Q: The target is a DUF4296 domain-containing protein from a Flammeovirgaceae bacterium, possibly just one domain of it.

Target: MRRSFYFIICIIMGCNSSSQPPETLLKEVVMSNILLDVHLLESKINTLGRKGDTSFQIYDHFEKLILEKHGVDSLVYTQSLAYYMEHPSLIENIYTIIIDSLVLRESTIRNN

Starting minibinder, 90 residues: QKPPFWLSDLLRSAVEKFSGDSPQAAGIWYRLDILERLARLIVKLSDPEDDEEFQEIKFYAKAVEAAEDGDDDGDDEDEFFEILEEKIKE

Computed backbone of the complex, before any changes:
């Protein structure tokens, strides 16, 4: 009885952590716009050559500024990201949108 | 302190966990490779000296590093304001 009870609790907690969409799920386009900016941030930090705790502090600071720019609550962003990361077809759609945006941006920079 | 919460690393871990060796995983890996190459190219084309966001990142990084090197005897708040004043002069 008690062994079965603990086993059931562990299964339920493990299965329900991110299996359902959050109540306020960011739309794929909105998520794509945020993740585009975050990927560019990562590339800039990498170009700067910082490592370790310094790079994480920079990432945390500017990620918050990115969320503020998009008017998105940090908890809503985190919950939405966790949901999308568990759903490969949704990830694929989001990253197709991001790539299309980056191609356009590269073309714009190159022609200016 | 958290392990790298770099979006690219998190995505890679998620693809391994939820897609495994499927054809869908291959498609996502392909897109990630393209994305990383495009992001690097865009940063190169934008010239870091003319990129306002990059200069803000550089400025903030110097402030963080100065705070770490400034293991002084005083309050952290006072140290922070001192570092900020030095940054303003630059």
């Amino acid at each position: 009885m008690r062994r079965s009870f603990y086993f059931i609790i562990c299964i339920i907690m493990g299965c329900n952590s991110s299996s359902q969409p959050p109540e306020t799920l960011l739309k794929e386009v909105v998520m794509s716009n945020i993740l585009l900016d975050v990927h560019l941030l990562e590339s800039k930090i990498n170009t700067l050559g910082r490592k370790g705790d310094t790079s994480f502090q920079i990432y945390d600071h500017f990620e918050k500024l990115i969320l503020e720019k998009h008017g998105v609550d940090s908890l809503v962003y985190t919950q939405s990201l966790a949901y999308y990361m568990e759903h490969p077809s949704l990830i694929e759609n989001i990253y197709t949108i991001i790539i299309d945006s980056l191609v356009l941006r590269e073309s714009t920079i190159r022609n200016n | 302190q958290k392990p790298p919460f770099w979006l690219s690393d998190l995505l890679r871990s998620a693809v391994e966990k939820f897609s495994g060796d499927s054809p869908q995983a291959a498609g996502i890996w392909y897109r990630l490779d393209i994305l990383e190459r495009l992001a690097r190219l865009i940063v190169k084309l934008s010239d870091p000296e003319d990129d306002e966001e990059f200069q803000e990142i550089k400025f903030y990084a110097k402030a963080v590093e100065a705070a770490e090197d400034g293991d002084d005897d005083g309050d952290d708040e006072d140290e922070f304001f001192e570092i900020l004043e030095e940054k303003i002069k630059e």

How does this binder sit?

A: The binder's first helix meets the target's Glu42 and a largely hydrophobic patch including Leu35, Val38 and Met85. Its second follows the target from Pro88 to Ile109, and its third lies against the target's Lys44, Ile58 and Phe62. All structures and outcomes here are computed predictions, so real binding may differ.

Q: What happens when the binder has glycine in place of Lys2, alanine in place of Ser19 and phenylalanine in place of Tyr60?

A: This mutant is predicted to strengthen binding and becomes the working design. Phe60 keeps the target's Ile58, His61 and Phe62, Ala19 stays against target Pro88, and position 2 has no steady contact. Shedding hydroxyls may suit these mostly nonpolar surfaces, though no change is isolated.

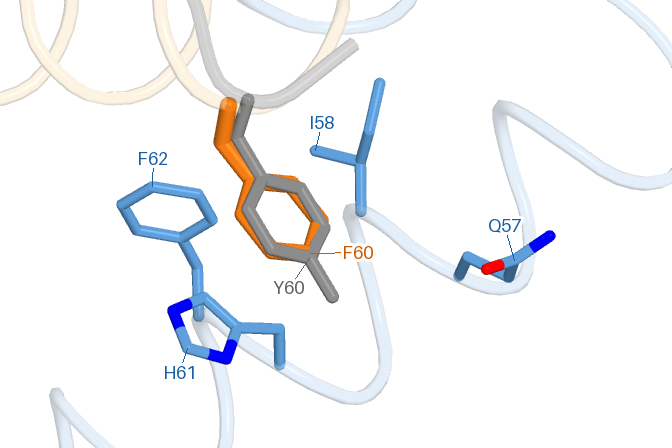
Phenylalanine (orange) in place of Tyr60 (gray), with the target's Ile58, His61 and Phe62 (blue). Dashes in these pictures mark polar contacts in a single prediction; only those that persist from model to model count as bonds in the text.

Q: And valine in place of Leu7, leucine in place of Arg40 and serine in place of Phe54?

A: Predicted binding is about the same, so the working design stays. Val7 keeps the target's Leu35 and Val38 but loses His39 and Leu81, while Ser54 only grazes target Lys44. The contacts don't explain why these losses are tolerated.

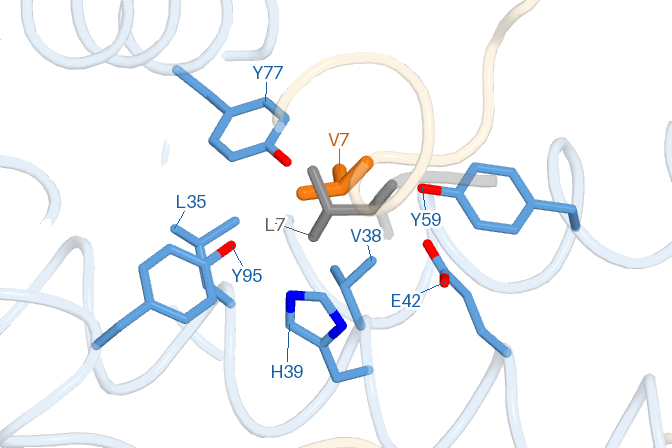
Valine in place of Leu7, with target Leu35, Val38 and His39.

Q: What about tyrosine in place of Ala19, aspartate in place of Ile42 and tyrosine in place of Phe60?

A: Together they are predicted to weaken binding. Asp42 pairs with the target's Arg105 but gives up its Leu102 and Glu106. Lost nonpolar packing may outweigh that salt bridge, although the bulkier Tyr19 or the restored hydroxyl at binder position 60 could contribute.

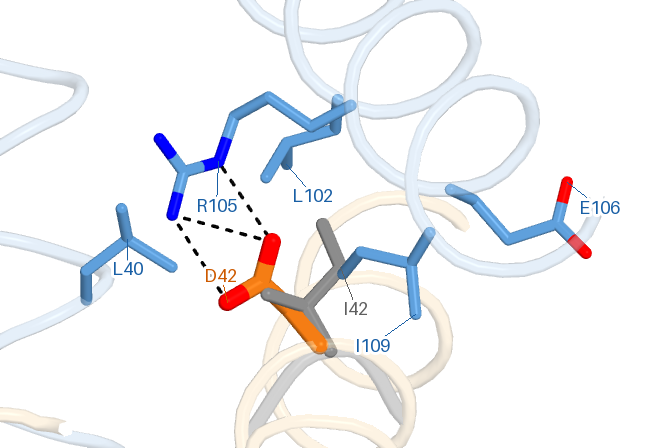
Aspartate in place of Ile42, with target Leu40, Leu102 and Arg105.

Q: How about phenylalanine in place of Leu7, tyrosine in place of Leu38 and asparagine in place of Arg40?

A: Binding is predicted to weaken. Phe7 adds the target's Tyr59 and Met85, and Tyr38 adds the target's Val103 and Glu106, but contacts with target Thr47 and Arg50 are lost elsewhere. The larger rings may disturb the wider fit.

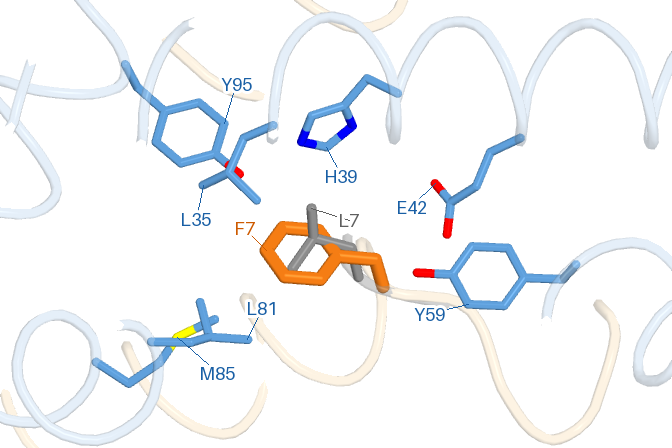
Phenylalanine in place of Leu7, with target Leu35, Tyr59 and Met85.

Q: What comes of tryptophan in place of Phe5, lysine in place of Arg31 and asparagine in place of Glu65?

A: Predicted binding hardly moves, and none is kept. Trp5 settles against target Phe56, while the other changes remove salt bridges to the target's Glu92 and Arg50. Gains and losses may cancel, or those bridges may matter little.

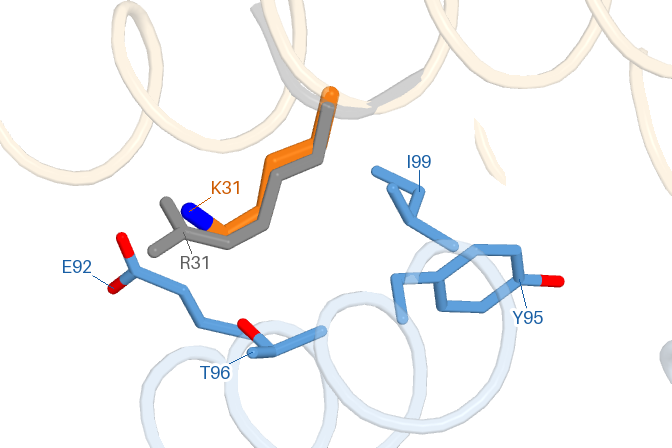
Lysine in place of Arg31, with target Glu92, Thr96 and Ile99.

Q: And phenylalanine in place of Leu10, methionine in place of Ala14 and proline in place of Glu56?

A: This set is predicted to weaken binding. Phe10 gains packing against the target's Leu81 and Met85, and the other two keep their partners, so the contacts explain little. Proline, lacking a backbone amide hydrogen, may destabilize the binder's third helix.

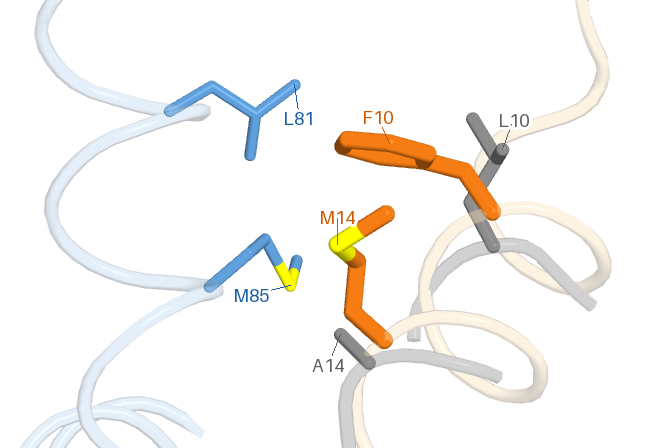
Phenylalanine in place of Leu10 and methionine in place of Ala14, with target Leu81 and Met85.

Q: What about histidine in place of Gln24, glutamine in place of Leu32 and threonine in place of Ser46?

A: Binding is predicted to weaken sharply. The binder shifts, and His24 loses the target's Pro88 and Ser89, although Thr46 hydrogen-bonds to target Ser43. Leu32 has no steady target contact to lose, but might support the binder's own fold.

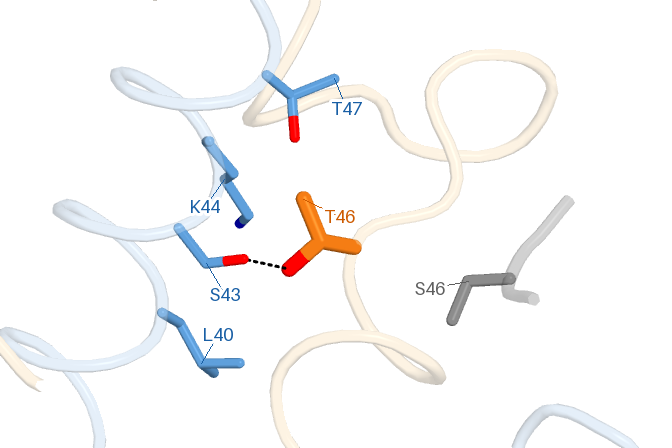
Threonine in place of Ser46, with target Ser43 and Lys44, the old binder overlaid on the new pose.

Q: How does the binder fare with alanine in place of Pro4, phenylalanine in place of Trp6 and leucine in place of Ser8?

A: These are predicted to strengthen binding, and all join the working design. Ala4 reaches the target's Ile45 and Asn46, where proline has no steady contact. Phe6 rests against the target's Ser55, Phe56 and Tyr59, Leu8 adds target His39, and both make backbone hydrogen bonds to target Glu42. The whole segment probably seats better.

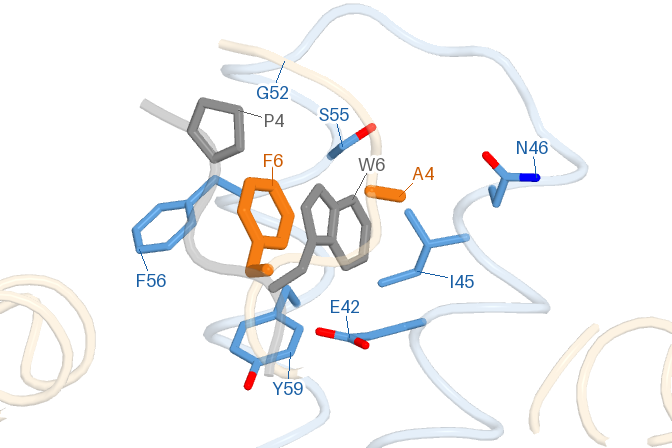
Phenylalanine in place of Trp6 and alanine in place of Pro4, with target Glu42, Ile45, Phe56 and Tyr59.

Q: What follows from histidine in place of Leu7, aspartate in place of Leu41 and tryptophan in place of Ala61?

A: The prediction is that binding weakens. Asp41 replaces packing against target Glu106 with a nearby like charge, His7 brings polarity to a hydrophobic patch, and neighboring backbone bonds to target Glu42 disappear. These costs may outweigh Trp61's broader contacts.

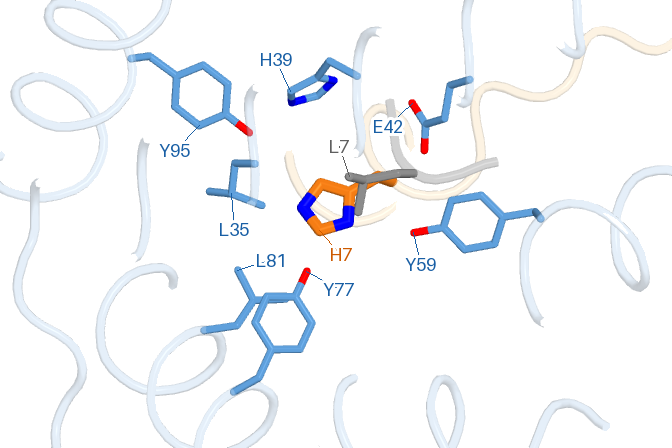
Histidine in place of Leu7, with target Leu35, Glu42 and Leu81.

Q: And alanine in place of Phe6, phenylalanine in place of Glu77 and methionine in place of Glu90?

A: This mutant is predicted to weaken binding greatly. Ala6 loses the target's Ser55, Phe56 and Tyr59, Phe77 also leaves that surface, and the binder shifts. The ring at binder position 6 may be an anchor, though its removal isn't isolated.

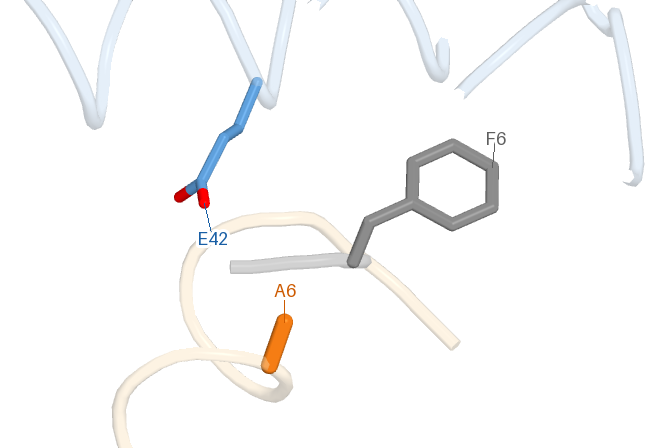
Alanine in place of Phe6, with target Glu42, the old binder overlaid on the new pose.

Q: What about valine in place of Leu11, methionine in place of Leu35 and leucine in place of Asp76?

A: Binding is predicted to strengthen, making this the working design. Val11 keeps the target's Tyr95 and adds its Met85, Met35 retains the target's His39 and Tyr95, and binder Val15 gains target Ile91. Leu76 has no steady target contact. A better hydrophobic fit is plausible, but the credit belongs to the set.

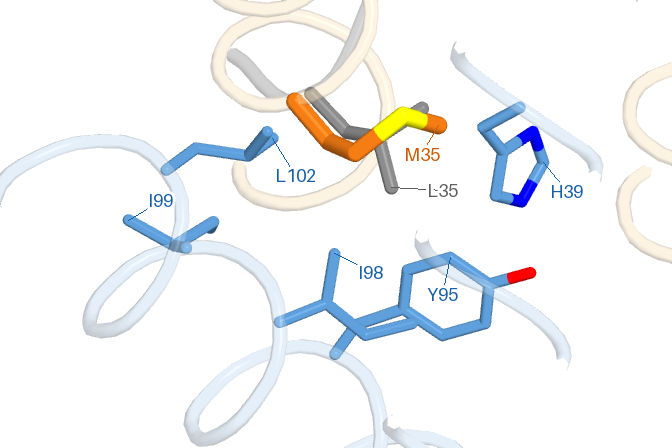
Methionine in place of Leu35, with target His39 and Tyr95.

Q: How about glutamate in place of Val15, methionine in place of Ile42 and glutamate in place of Val43?

A: They are predicted to weaken binding substantially. Glu15 loses target Ile91, Glu43 only brushes target Ser43, and Met42 keeps the target's Leu102 but leaves its Leu40, Arg105 and Glu106. Charged groups probably substitute poorly for the packed valines.

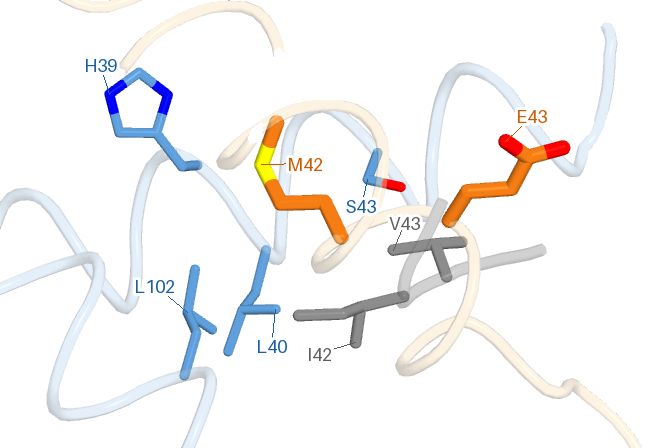
Methionine in place of Ile42 and glutamate in place of Val43, with target Ser43 and Leu102, the old binder overlaid on the new pose.

Q: And asparagine in place of Asp9, glutamate in place of Phe18 and aspartate in place of Lys62?

A: Expected binding is essentially unchanged, so the working design stands. Glu18 loses the target's Met85 but keeps its Glu86 and Pro88, while Asp62 gains a salt bridge to target Arg50, perhaps compensating.

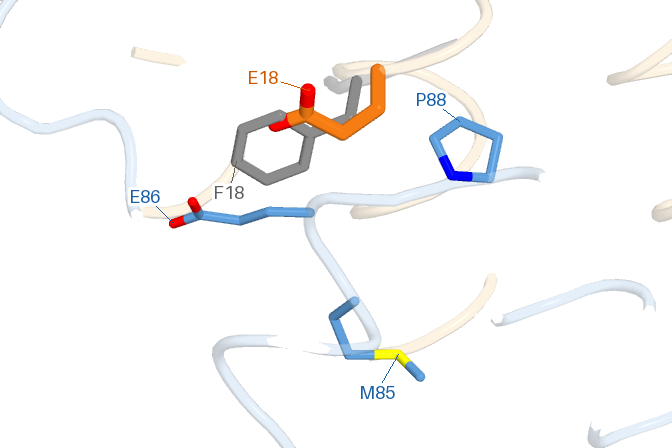
Glutamate in place of Phe18, with target Met85, Glu86 and Pro88.

Q: What happens with tyrosine in place of Gln1, aspartate in place of Ile42 and histidine in place of Leu45?

A: The combination is predicted to weaken binding. Asp42 again trades packing against the target's Leu102 and Glu106 for a salt bridge to its Arg105, while His45 hydrogen-bonds to target Glu106. The repeat suggests that binder position 42 prefers isoleucine's hydrophobic bulk.

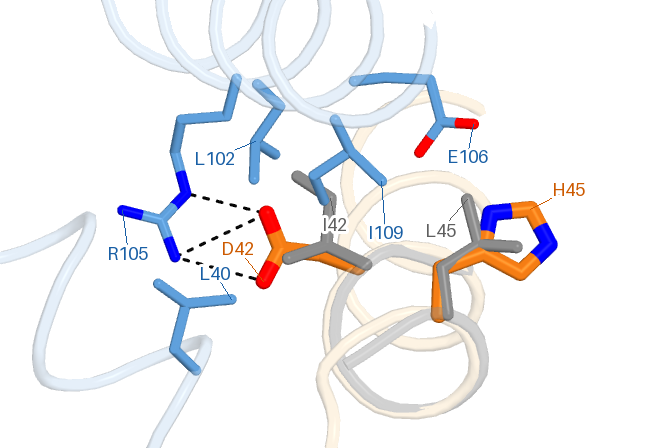
Aspartate in place of Ile42 and histidine in place of Leu45, with target Leu102, Arg105 and Glu106.

Q: What about leucine in place of Ala4, glutamine in place of Leu10 and tyrosine in place of Glu53?

A: Here binding is predicted to weaken. Leu4 makes a backbone hydrogen bond to target Asn46 but loses alanine's packing, and neighboring Phe5 loses contacts too, suggesting crowding. Tyr53 exchanges the salt bridge to target Lys44 for packing, another possible cost.

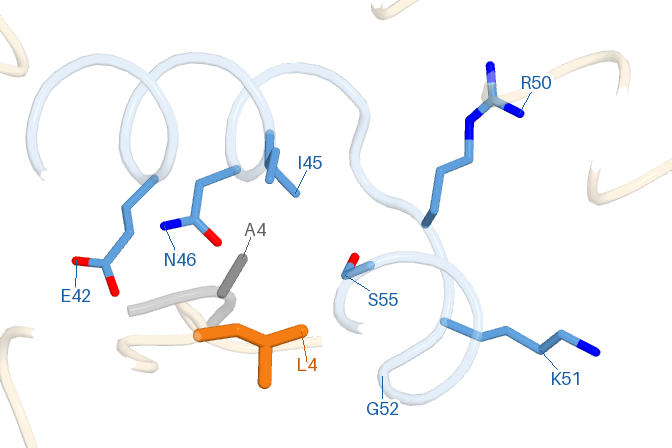
Leucine in place of Ala4, with target Ile45 and Asn46.

Q: And methionine in place of Leu8, arginine in place of Met35 and alanine in place of Leu38?

A: These are predicted to weaken binding markedly. Met8 loses target His39, and Ala38 offers target Leu102 a smaller side chain. Arg35 hydrogen-bonds to target His39 but puts a charge beside the target's Tyr95 and Leu102, where shedding water is probably costly.

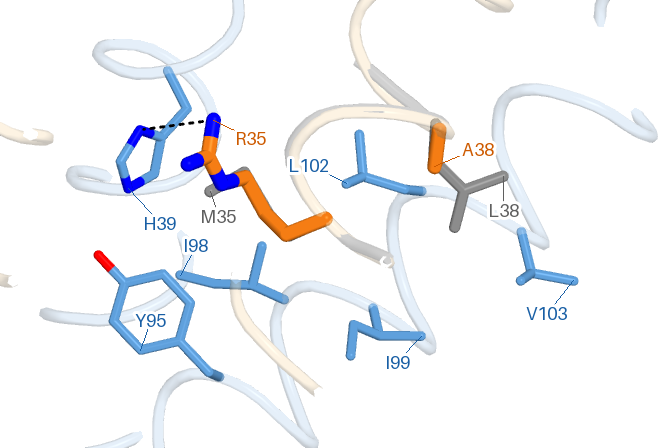
Arginine in place of Met35 and alanine in place of Leu38, with target His39, Tyr95 and Leu102.

Q: What comes of asparagine in place of Phe5, aspartate in place of Glu53 and valine in place of Ile57?

A: This mutant is predicted to weaken binding. Asn5 only skims the target's Glu42 and Asn46, Asp53 loses the salt bridge to target Lys44, and Val57 keeps the target's Phe62 but not its Leu41 or Lys44. The smaller side chains seem to fall short.

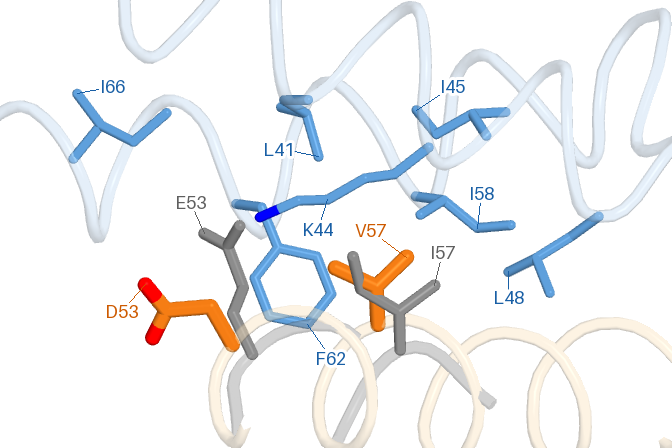
Valine in place of Ile57 and aspartate in place of Glu53, with target Leu41, Lys44 and Phe62.

Q: How about phenylalanine in place of Ala14, glycine in place of Ala61 and glutamine in place of Glu68?

A: Binding is predicted to weaken greatly. Phe14 still meets target Met85, but other first-helix contacts disappear, as though the ring wedges the helix away. Gly61 nearly loses target Ile58 and may loosen its own helix. Gln68 hydrogen-bonds to the target's Thr54 instead of Gln57.

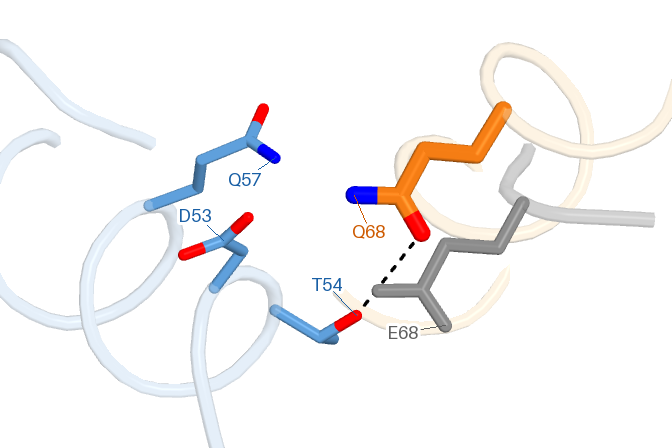
Glutamine in place of Glu68, with target Thr54 and Gln57, the old binder overlaid on the new pose.

Q: Which design comes out best overall?

A: The working design, which carries Gly2, Ala4, Phe6, Leu8, Val11, Ala19, Met35, Phe60 and Leu76. Together these changes are predicted to strengthen binding greatly over the start, and the interface is modelled with confidence.

Final design: QGPAFFLLDLVRSAVEKFAGDSPQAAGIWYRLDIMERLARLIVKLSDPEDDEEFQEIKFFAKAVEAAEDGDDDGDLEDEFFEILEEKIKE

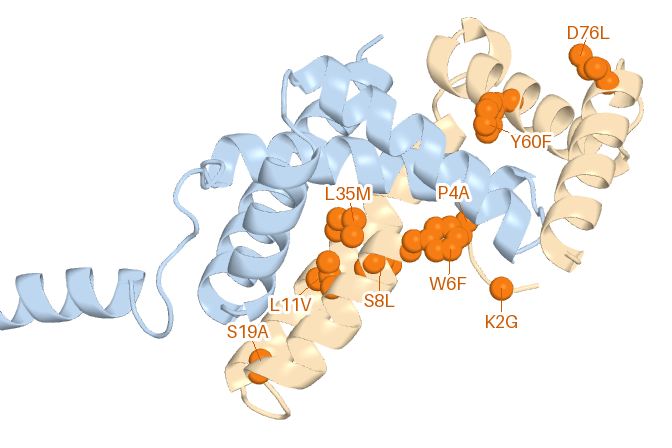
The final complex, with the target pale blue, the binder pale orange and side chains that differ from the start as orange spheres.

Q: What does this target want from a binder?

A: The predictions favor well-fitted hydrophobic side chains across three helices, though each position's role is inferred from grouped changes. Near the binder's start, that means a small residue at 4, phenylalanine at 6 against the target's Phe56 and Tyr59, aliphatic residues at 7, 8, 11 and 15, and backbone hydrogen bonds to target Glu42.

In the second helix, they favor Met35 against the target's His39 and Tyr95, with binder Leu38 and Ile42 around target Leu102. In the third, they favor Ile57 and Phe60 against target Phe62, and binder Glu53 reaching target Lys44.

They disfavor charges at binder positions 15, 35, 42 and 43, an acid beside target Glu106, extra bulk at binder positions 4 and 14, and proline or glycine within the third helix. Added contacts alone are a poor guide, since several mutants gain them and are still predicted to bind more weakly.